Q: The target is a STAS domain-containing protein from Desulfosarcina: MARNFRVCAKEIDKQSLALKLFGDFDASSACELIHVLTEIVQKYYKVVIDTDGLITINMFGLDVFHPRMNRLNKKRTNIEITGRFSDAFLEA

The starting binder is a nanobody, numbered sequentially along its chain: QVQLQQSGGGLVQAGGSLRLSCAASGRTSSISSVGWFRQAPGKEREFVGGIILRIDITTYADSVRGRFTISRDDAKATVYLQMNSLKPEDTAVYYCATSSDDTFSFRSGFYDIWGQGTQVTVSS

Structure prediction before any mutation:
Amino acid sequence: MARNFRVCAKEIDKQSLALKLFGDFDASSACELIHVLTEIVQKYYKVVIDTDGLITINMFGLDVFHPRMNRLNKKRTNIEITGRFSDAFLEA
Amino acid sequence: QVQLQQSGGGLVQAGGSLRLSCAASGRTSSISSVGWFRQAPGKEREFVGGIILRIDITTYADSVRGRFTISRDDAKATVYLQMNSLKPEDTAVYYCATSSDDTFSFRSGFYDIWGQGTQVTVSS
């Protein structure tokens, strides 16, 4: 597969967004995801992150993701994580 | 199919401004995102900023945040990169890109539709 980490964003309604993740999740992917989430949480009250499109995840990706996600939780946005890897994303 | 035509580059002194244009033709309604990349001589191509059109979300590399702004004109199927407070280290060939699917990425390898490139040169 020649394609790398990428996201698909679809508005559920004016306050809610679905964000599907694809590819491999590592430390750089985690930084990229946090970058896009930082903008998204300023516009939406609810974001559903769907992990079903991910091929792999690694511990370094989760180690980068969790603390940066905690900083995002200072926003008033409800972030829900679904799909095959949701347990890993929710808690280390 | 979609094609991207770029314009607006050139030579400018440090502190100056330029606006780059990325005009789409063909099946432009299928474009869901546009990424801007740049490549300086001897360096790897790097992400500059991008827009997810359907939700009107922009994001920027830290090196350009606050100085560069992405905007759009849907009637002309055109995306712009406004570059302010330009520095010599911004000198590069700038590319706009989009994908044939409805995804967005910070990574250049994701994109399969590219503009031809525009030289931006910032003199000190």

A: All structures and binding effects here are computed, not measured.

Q: The first trial is Thr59→His/Phe106→Ile. Binder Thr59, in CDR2, grazes target His35 and Glu39, while Phe106, in CDR3, rests against target Glu32 and His35. What happens to binding?

A: It likely goes down sharply, so the starting design remains the reference, the best so far. No reliable pose emerges, and the two mutations' effects cannot be separated.

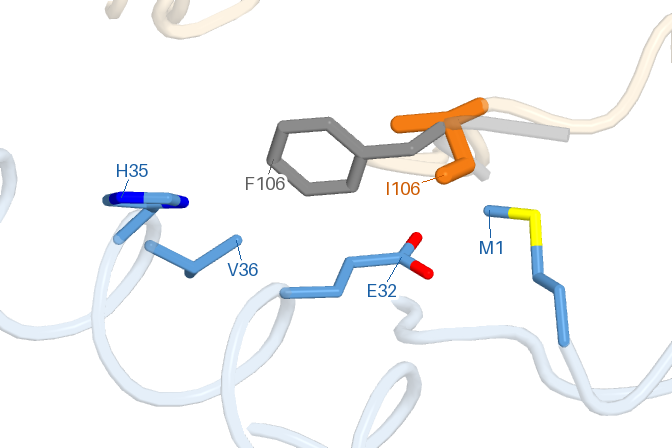
Phe106→Ile near target Glu32, His35 and Val36, with the old side chain gray, the new one orange and target residues blue. The close-ups each come from a single predicted structure, whose polar contacts are dashed; the description keeps to bonds found in a majority of the models.

Q: Binder Phe110 lies against target Arg3 and Arg6, with a backbone hydrogen bond to Arg3. For Phe106→Arg/Phe110→His, which direction does binding take?

A: Downward: predicted binding deteriorates greatly, with no dependable pose. Replacing both phenyl rings with more polar groups may remove important packing.

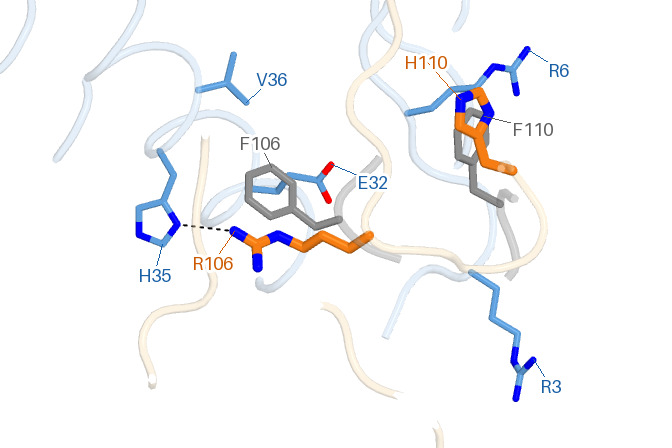
Phe106→Arg/Phe110→His with target Arg3, Arg6, Glu32 and His35.

Q: Binder Thr58 brushes target Glu39, and binder Asp102 skims target Val7, Cys8 and Lys10. Does Thr58→Val/Asp102→Ile damage the interface?

A: Yes, binding likely suffers badly, and the binder cannot be placed with confidence. Both mutations remove polar groups, but such faint contacts don't explain the loss.

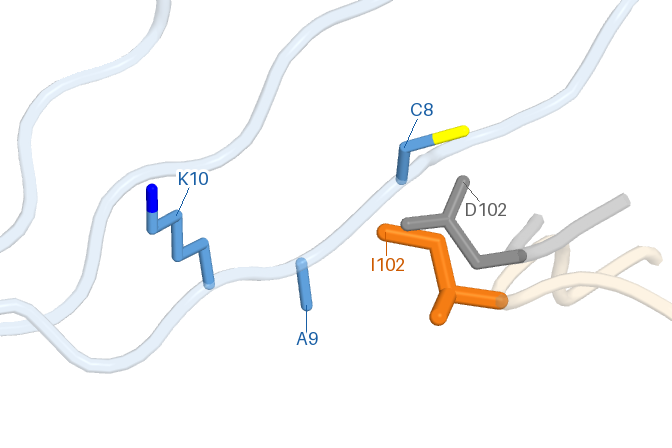
Asp102→Ile beside target Cys8, Ala9 and Lys10.

Q: Binder Ser105 hydrogen-bonds to the backbone of target Phe5 and leans on Arg6. How does binding shift, if at all, with Ser105→Gly?

A: It shifts upward in the prediction, making this the reference. Gly105 hardly touches either residue, and binder Arg107 stops packing against target Glu32. Contacts don't explain the gain; perhaps glycine lets the loop bend more comfortably.

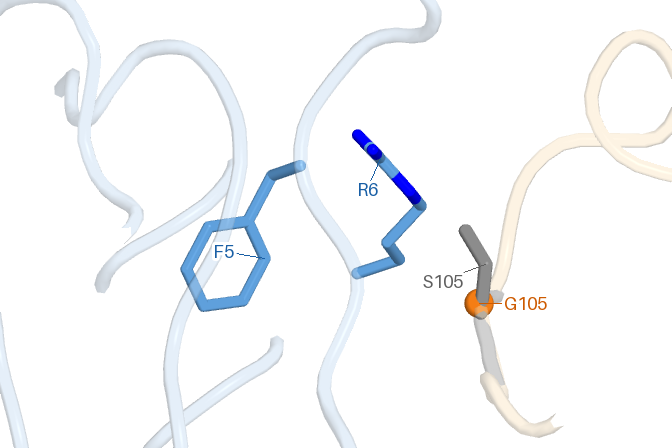
Ser105→Gly beside target Phe5 and Arg6.

Q: Binder Phe106 now sits against target Glu32 and Val36. What happens with Phe106→Ser?

A: Binding likely falls steeply, and no convincing pose is found. This single mutation suggests that a small polar group cannot replace the ring against the target's helix.

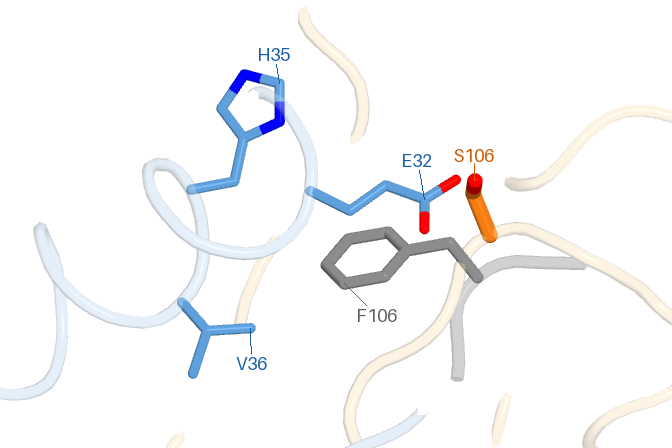
Phe106→Ser laid onto the earlier design's pose, with target Glu32, His35 and Val36.

Q: Binder Asp56 just reaches target Lys43, and binder Gly105 grazes target Phe5 and Arg6. Which way does binding move with Asp56→Gly/Gly105→Ser?

A: Far downward, as modelled, with no trustworthy pose. Restoring serine presumably undoes the earlier gain, but the starting design docks with serine there, so losing Asp56 may also matter.

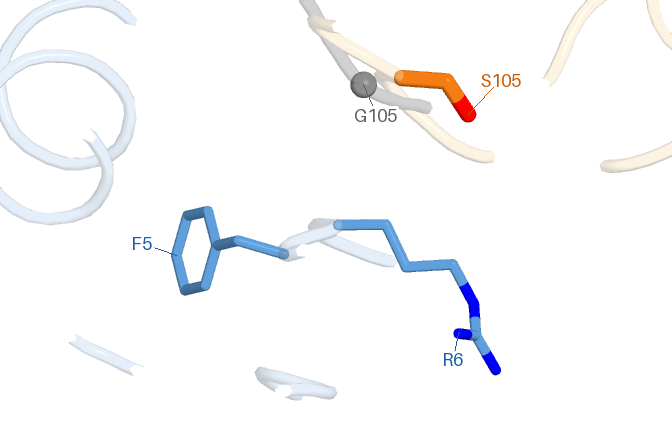
Gly105→Ser next to target Phe5 and Arg6.

Q: Binder Tyr111, in CDR3, has no consistent target contact. Does Tyr111→Arg harm the interface?

A: No, binding likely holds, and the reference stays. Arginine makes no lasting contact either, which probably explains the tolerance, although binder Ile55 loses its packing against target Ala9.

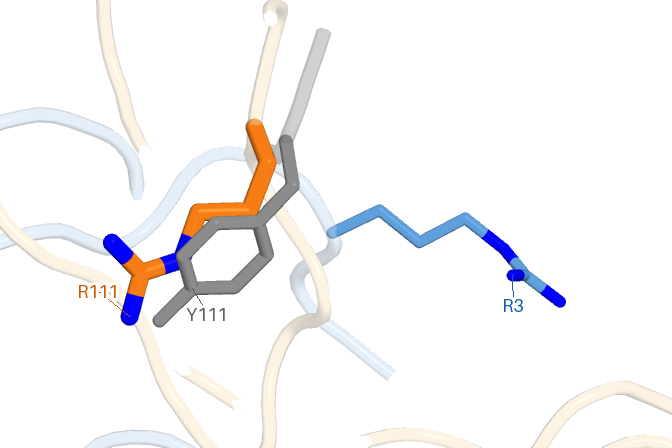
Tyr111→Arg with target Arg3.

Q: Binder Thr103, in CDR3, nestles against target Arg6, Val7 and Phe22. How does binding shift with Thr103→Ser?

A: It is predicted to rise, and this becomes the reference. Ser103 meets target Arg6 and Cys8, binder Arg65 gains packing and a hydrogen bond with target His35, and binder Ile55 leaves target Ala9. Dropping a methyl group may let the binder settle differently.

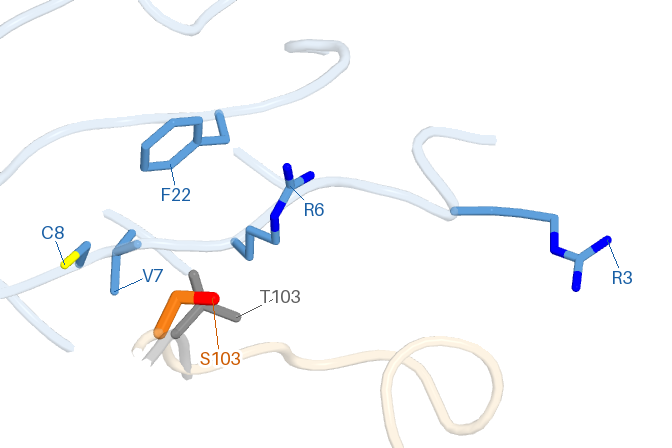
Thr103→Ser among target Arg6, Val7, Cys8 and Phe22.

Q: Binder Phe106 currently contacts target Phe5, Glu32 and Val36. What happens with Phe106→Ile alone?

A: Binding likely drops a long way. The pose changes, with Ile106 against target Ile55, Arg84 and Phe85, pairing backbones with that Ile55. Hydrophobicity alone seems insufficient to hold the original site.

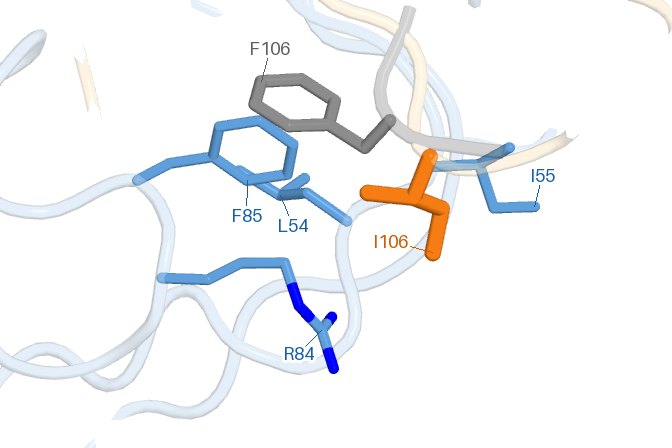
Phe106→Ile with target Ile55, Arg84 and Phe85, the old binder laid onto the new pose.

Q: Binder Ile57, in CDR2, presses on target Glu39, Ile40 and Lys43. In which direction does Ile57→Met take binding?

A: Downward: computed binding deteriorates greatly. Met57 meets target Ile40 and Tyr44. Binder Ile55 loses target Leu17, and binder Arg65 trades target His35 for a salt bridge with Glu39. The longer, unbranched chain may fit this helix poorly and displace its neighbours.

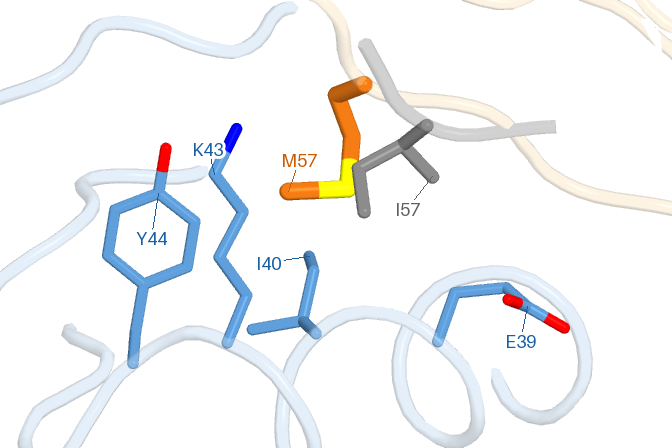
Ile57→Met against target Glu39, Ile40, Lys43 and Tyr44.

Q: Binder Asp102 only brushes target Cys8. Does Asp102→Leu damage the interface?

A: Yes, binding likely suffers severely. Leu102 forms a backbone hydrogen bond with target Ala9, but binder Ile57 loses target Glu39, and binder Phe104 shifts its packing from target Val7 to Val36. These mixed changes offer no clear explanation.

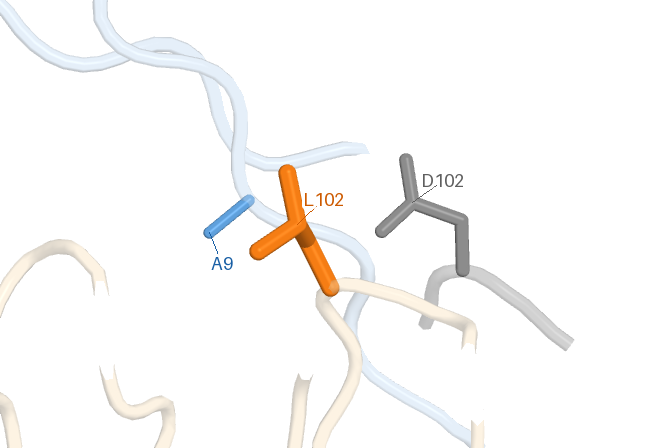
Asp102→Leu with target Ala9, the old binder laid onto the new pose.

Q: Binder Asp101 and Gly105 both lightly touch target Arg6, and Gly105 also grazes target Phe5. How does binding shift with Asp101→Glu/Gly105→Glu?

A: It likely shifts upward, and both mutations enter the reference. Each glutamate forms a salt bridge with target Arg6, and binder Asp102 pairs backbones with target Ala9. Longer acidic side chains plausibly reach the arginine better, though neither can be credited alone.

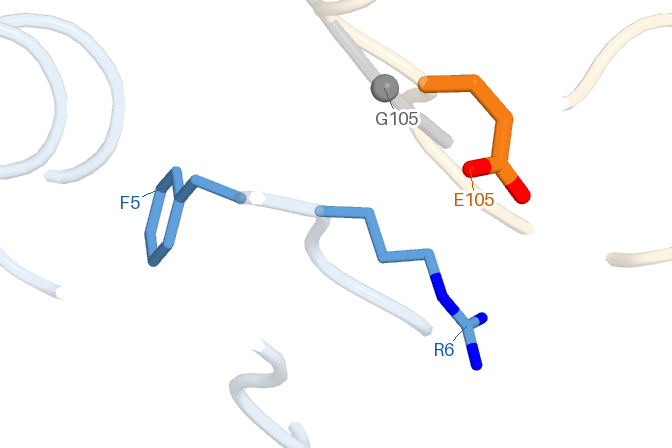
Gly105→Glu beside target Phe5 and Arg6.

Q: Binder Ser32, in CDR1, makes no regular target contact, while Glu105 has that salt bridge. What happens with Ser32→Gly/Glu105→Gly?

A: Binding likely goes up, giving a new reference. Gly32 makes no regular contact either, and Gly105 merely skims target Phe5 and Arg6. The bridge from 105 appears dispensable, perhaps because Glu101 remains, but either mutation could supply the gain.

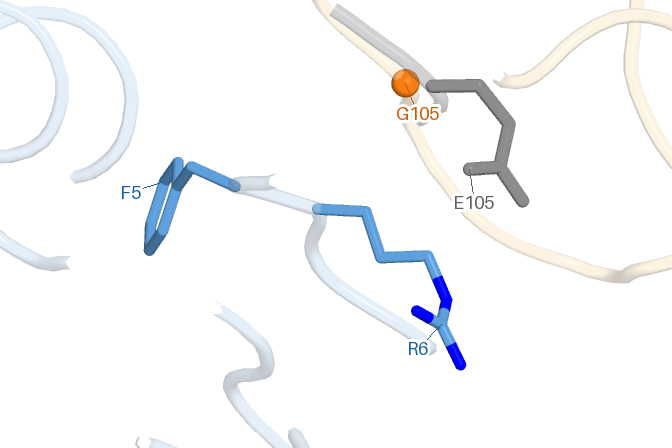
Glu105→Gly near target Phe5 and Arg6.

Q: Binder Asp56 grazes target Lys43, and Asp102 has its backbone bond to target Ala9. Which way does Asp56→Asn/Asp102→Phe move binding?

A: Downward: binding is expected to weaken. Phe102 keeps that bond and Asn56 adds a backbone hydrogen bond to target Lys43, while binder Ile55 slips from target Leu17 to Ala9. That slip, or removing two negative charges, may be responsible.

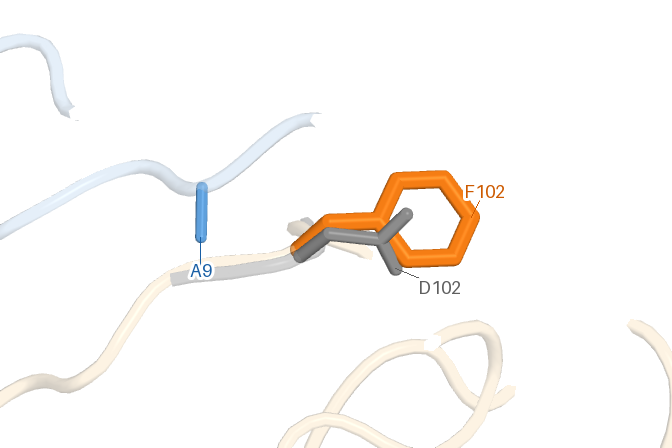
Asp102→Phe beside target Ala9.

Q: Binder Arg107 lies against target Met1 and Arg3, hydrogen-bonds to Ser28 and the Ala2 backbone, and forms a salt bridge with Glu32. Does Asp102→Ile/Arg107→Thr hurt the interface?

A: Yes, binding likely suffers. Ile102 retains the backbone bond to target Ala9, but Thr107 reaches only target Arg3. Losing arginine's reach and charge is a plausible cause, though Ile102 may contribute.

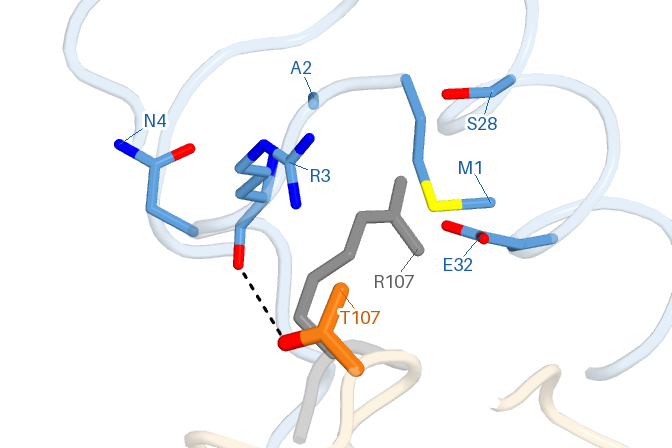
Arg107→Thr with target Met1, Ala2, Arg3, Ser28 and Glu32.

Q: Binder Ser103 rests on target Cys8. How does binding shift with Ser103→Gly?

A: It doesn't shift appreciably in the prediction, so serine stays. Gly103 makes only glancing contacts and binder Glu101 loses its salt bridge, while binder Phe104 takes over packing against target Val7 from Phe106. The loop seems able to adjust.

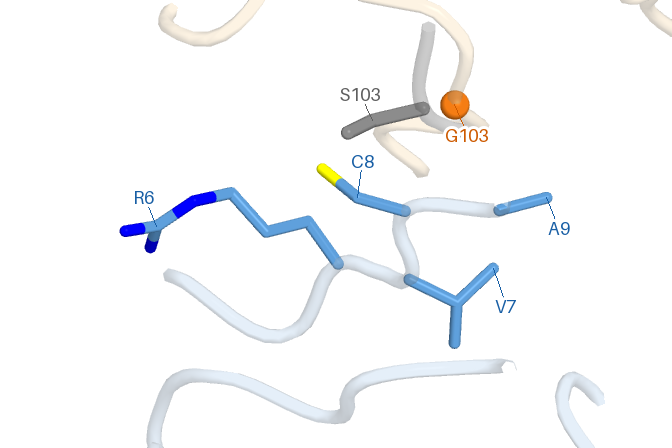
Ser103→Gly along target Arg6, Val7, Cys8 and Ala9.

Q: What happens if that same serine reverts, with Ser103→Thr?

A: Binding likely stays put, as does the reference. Thr103 contacts target Arg6, Val7 and Cys8, possibly offsetting the loss of binder Glu101's salt bridge. Serine's earlier advantage apparently depends on the surrounding sequence.

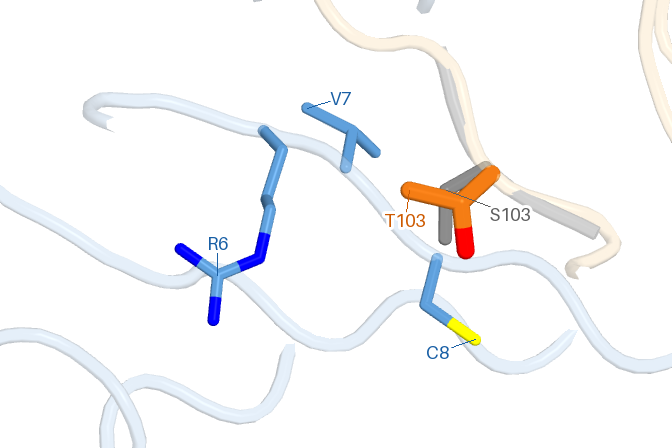
Ser103→Thr along target Arg6, Val7 and Cys8.

Q: Binder Ile55, in CDR2, touches target Leu17 and makes a backbone hydrogen bond to Lys43. For Ile55→Phe, what is the direction of any change?

A: No clear change is predicted, so isoleucine stays. Phe55 keeps the hydrogen bond and lies against target Ala9, Lys10 and Glu11, apparently exchanging one patch for a comparable one.

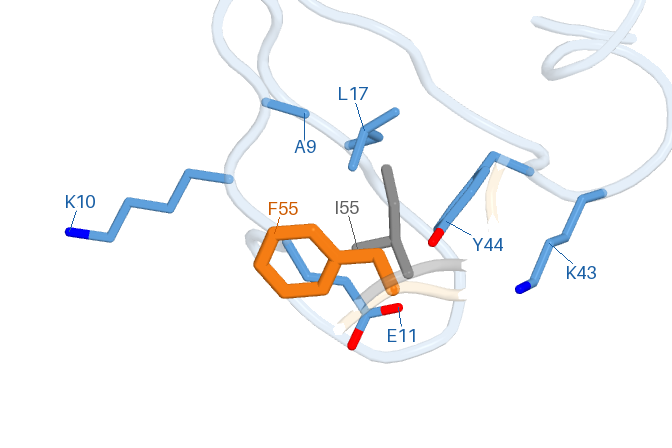
Ile55→Phe among target Ala9, Lys10, Glu11, Leu17 and Lys43.

Q: Binder Phe106 now contacts target Phe5, Arg6, Val7 and Glu32, and binder Asp102 still pairs with target Ala9. Does Asp102→Glu/Phe106→Tyr damage the interface?

A: Yes, binding likely suffers heavily. Glu102 keeps the backbone bond, but Tyr106 retains only target Phe5 and Glu32, and binder Ile55 and Ile57 lose their previous packing. The added hydroxyl may fit poorly, though its effect isn't isolated.

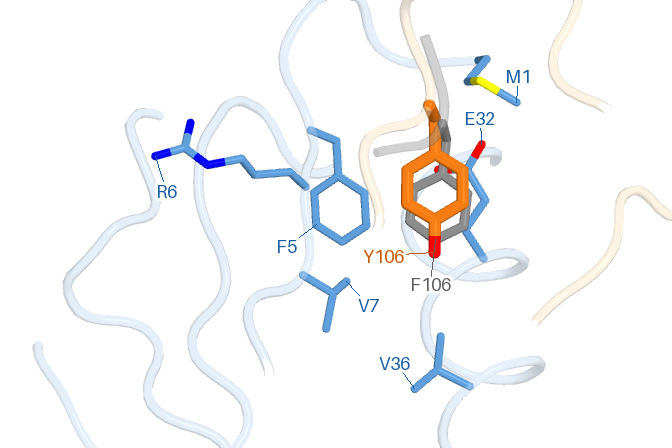
Phe106→Tyr with target Phe5, Arg6, Val7 and Glu32.

Q: Which design is best overall?

A: The one carrying Ser32→Gly/Asp101→Glu/Thr103→Ser/Ser105→Gly. It is predicted to bind far better than the start, with a confidently modelled interface.

Its sequence is: QVQLQQSGGGLVQAGGSLRLSCAASGRTSSIGSVGWFRQAPGKEREFVGGIILRIDITTYADSVRGRFTISRDDAKATVYLQMNSLKPEDTAVYYCATSSEDSFGFRSGFYDIWGQGTQVTVSS

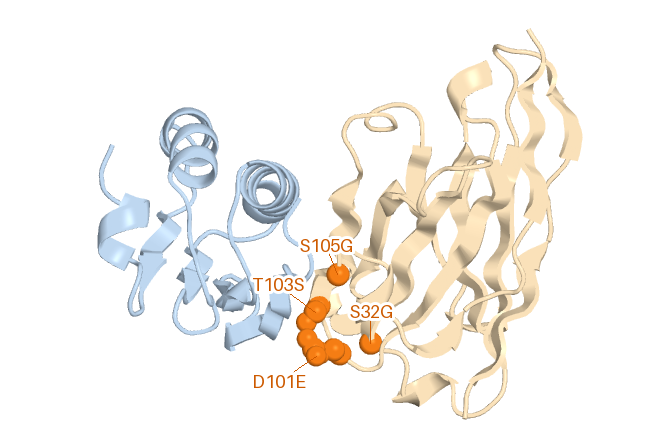
The whole final complex, with the target pale blue, the binder pale orange and side chains that differ from the start as orange spheres.

Q: What does this target want from a binder?

A: The predictions favor a CDR3 running along the target's strand, with binder Asp102 and Phe104 pairing backbones with target Ala9 and Val7. Phenylalanine suits binder position 106, between that strand and the helix. On either side, binder Glu101 and Arg107 offer complementary charges to target Arg6 and Glu32, though neither is tested alone. Small residues suit binder position 103, and glycine suits 105, where glutamate also appears workable.

In CDR2, the predictions favor branched Ile57 near target Lys43 and Tyr44, while position 55 accepts isoleucine or phenylalanine. The binder's framework adds Asp62 and Arg65 against target His35, with Arg65 also bridging to target Glu39.

They argue against replacing binder Phe106, putting methionine at 57 or changing Asp102. Every variant at 102 loses predicted binding, even with the backbone bond present, although only leucine is tried by itself.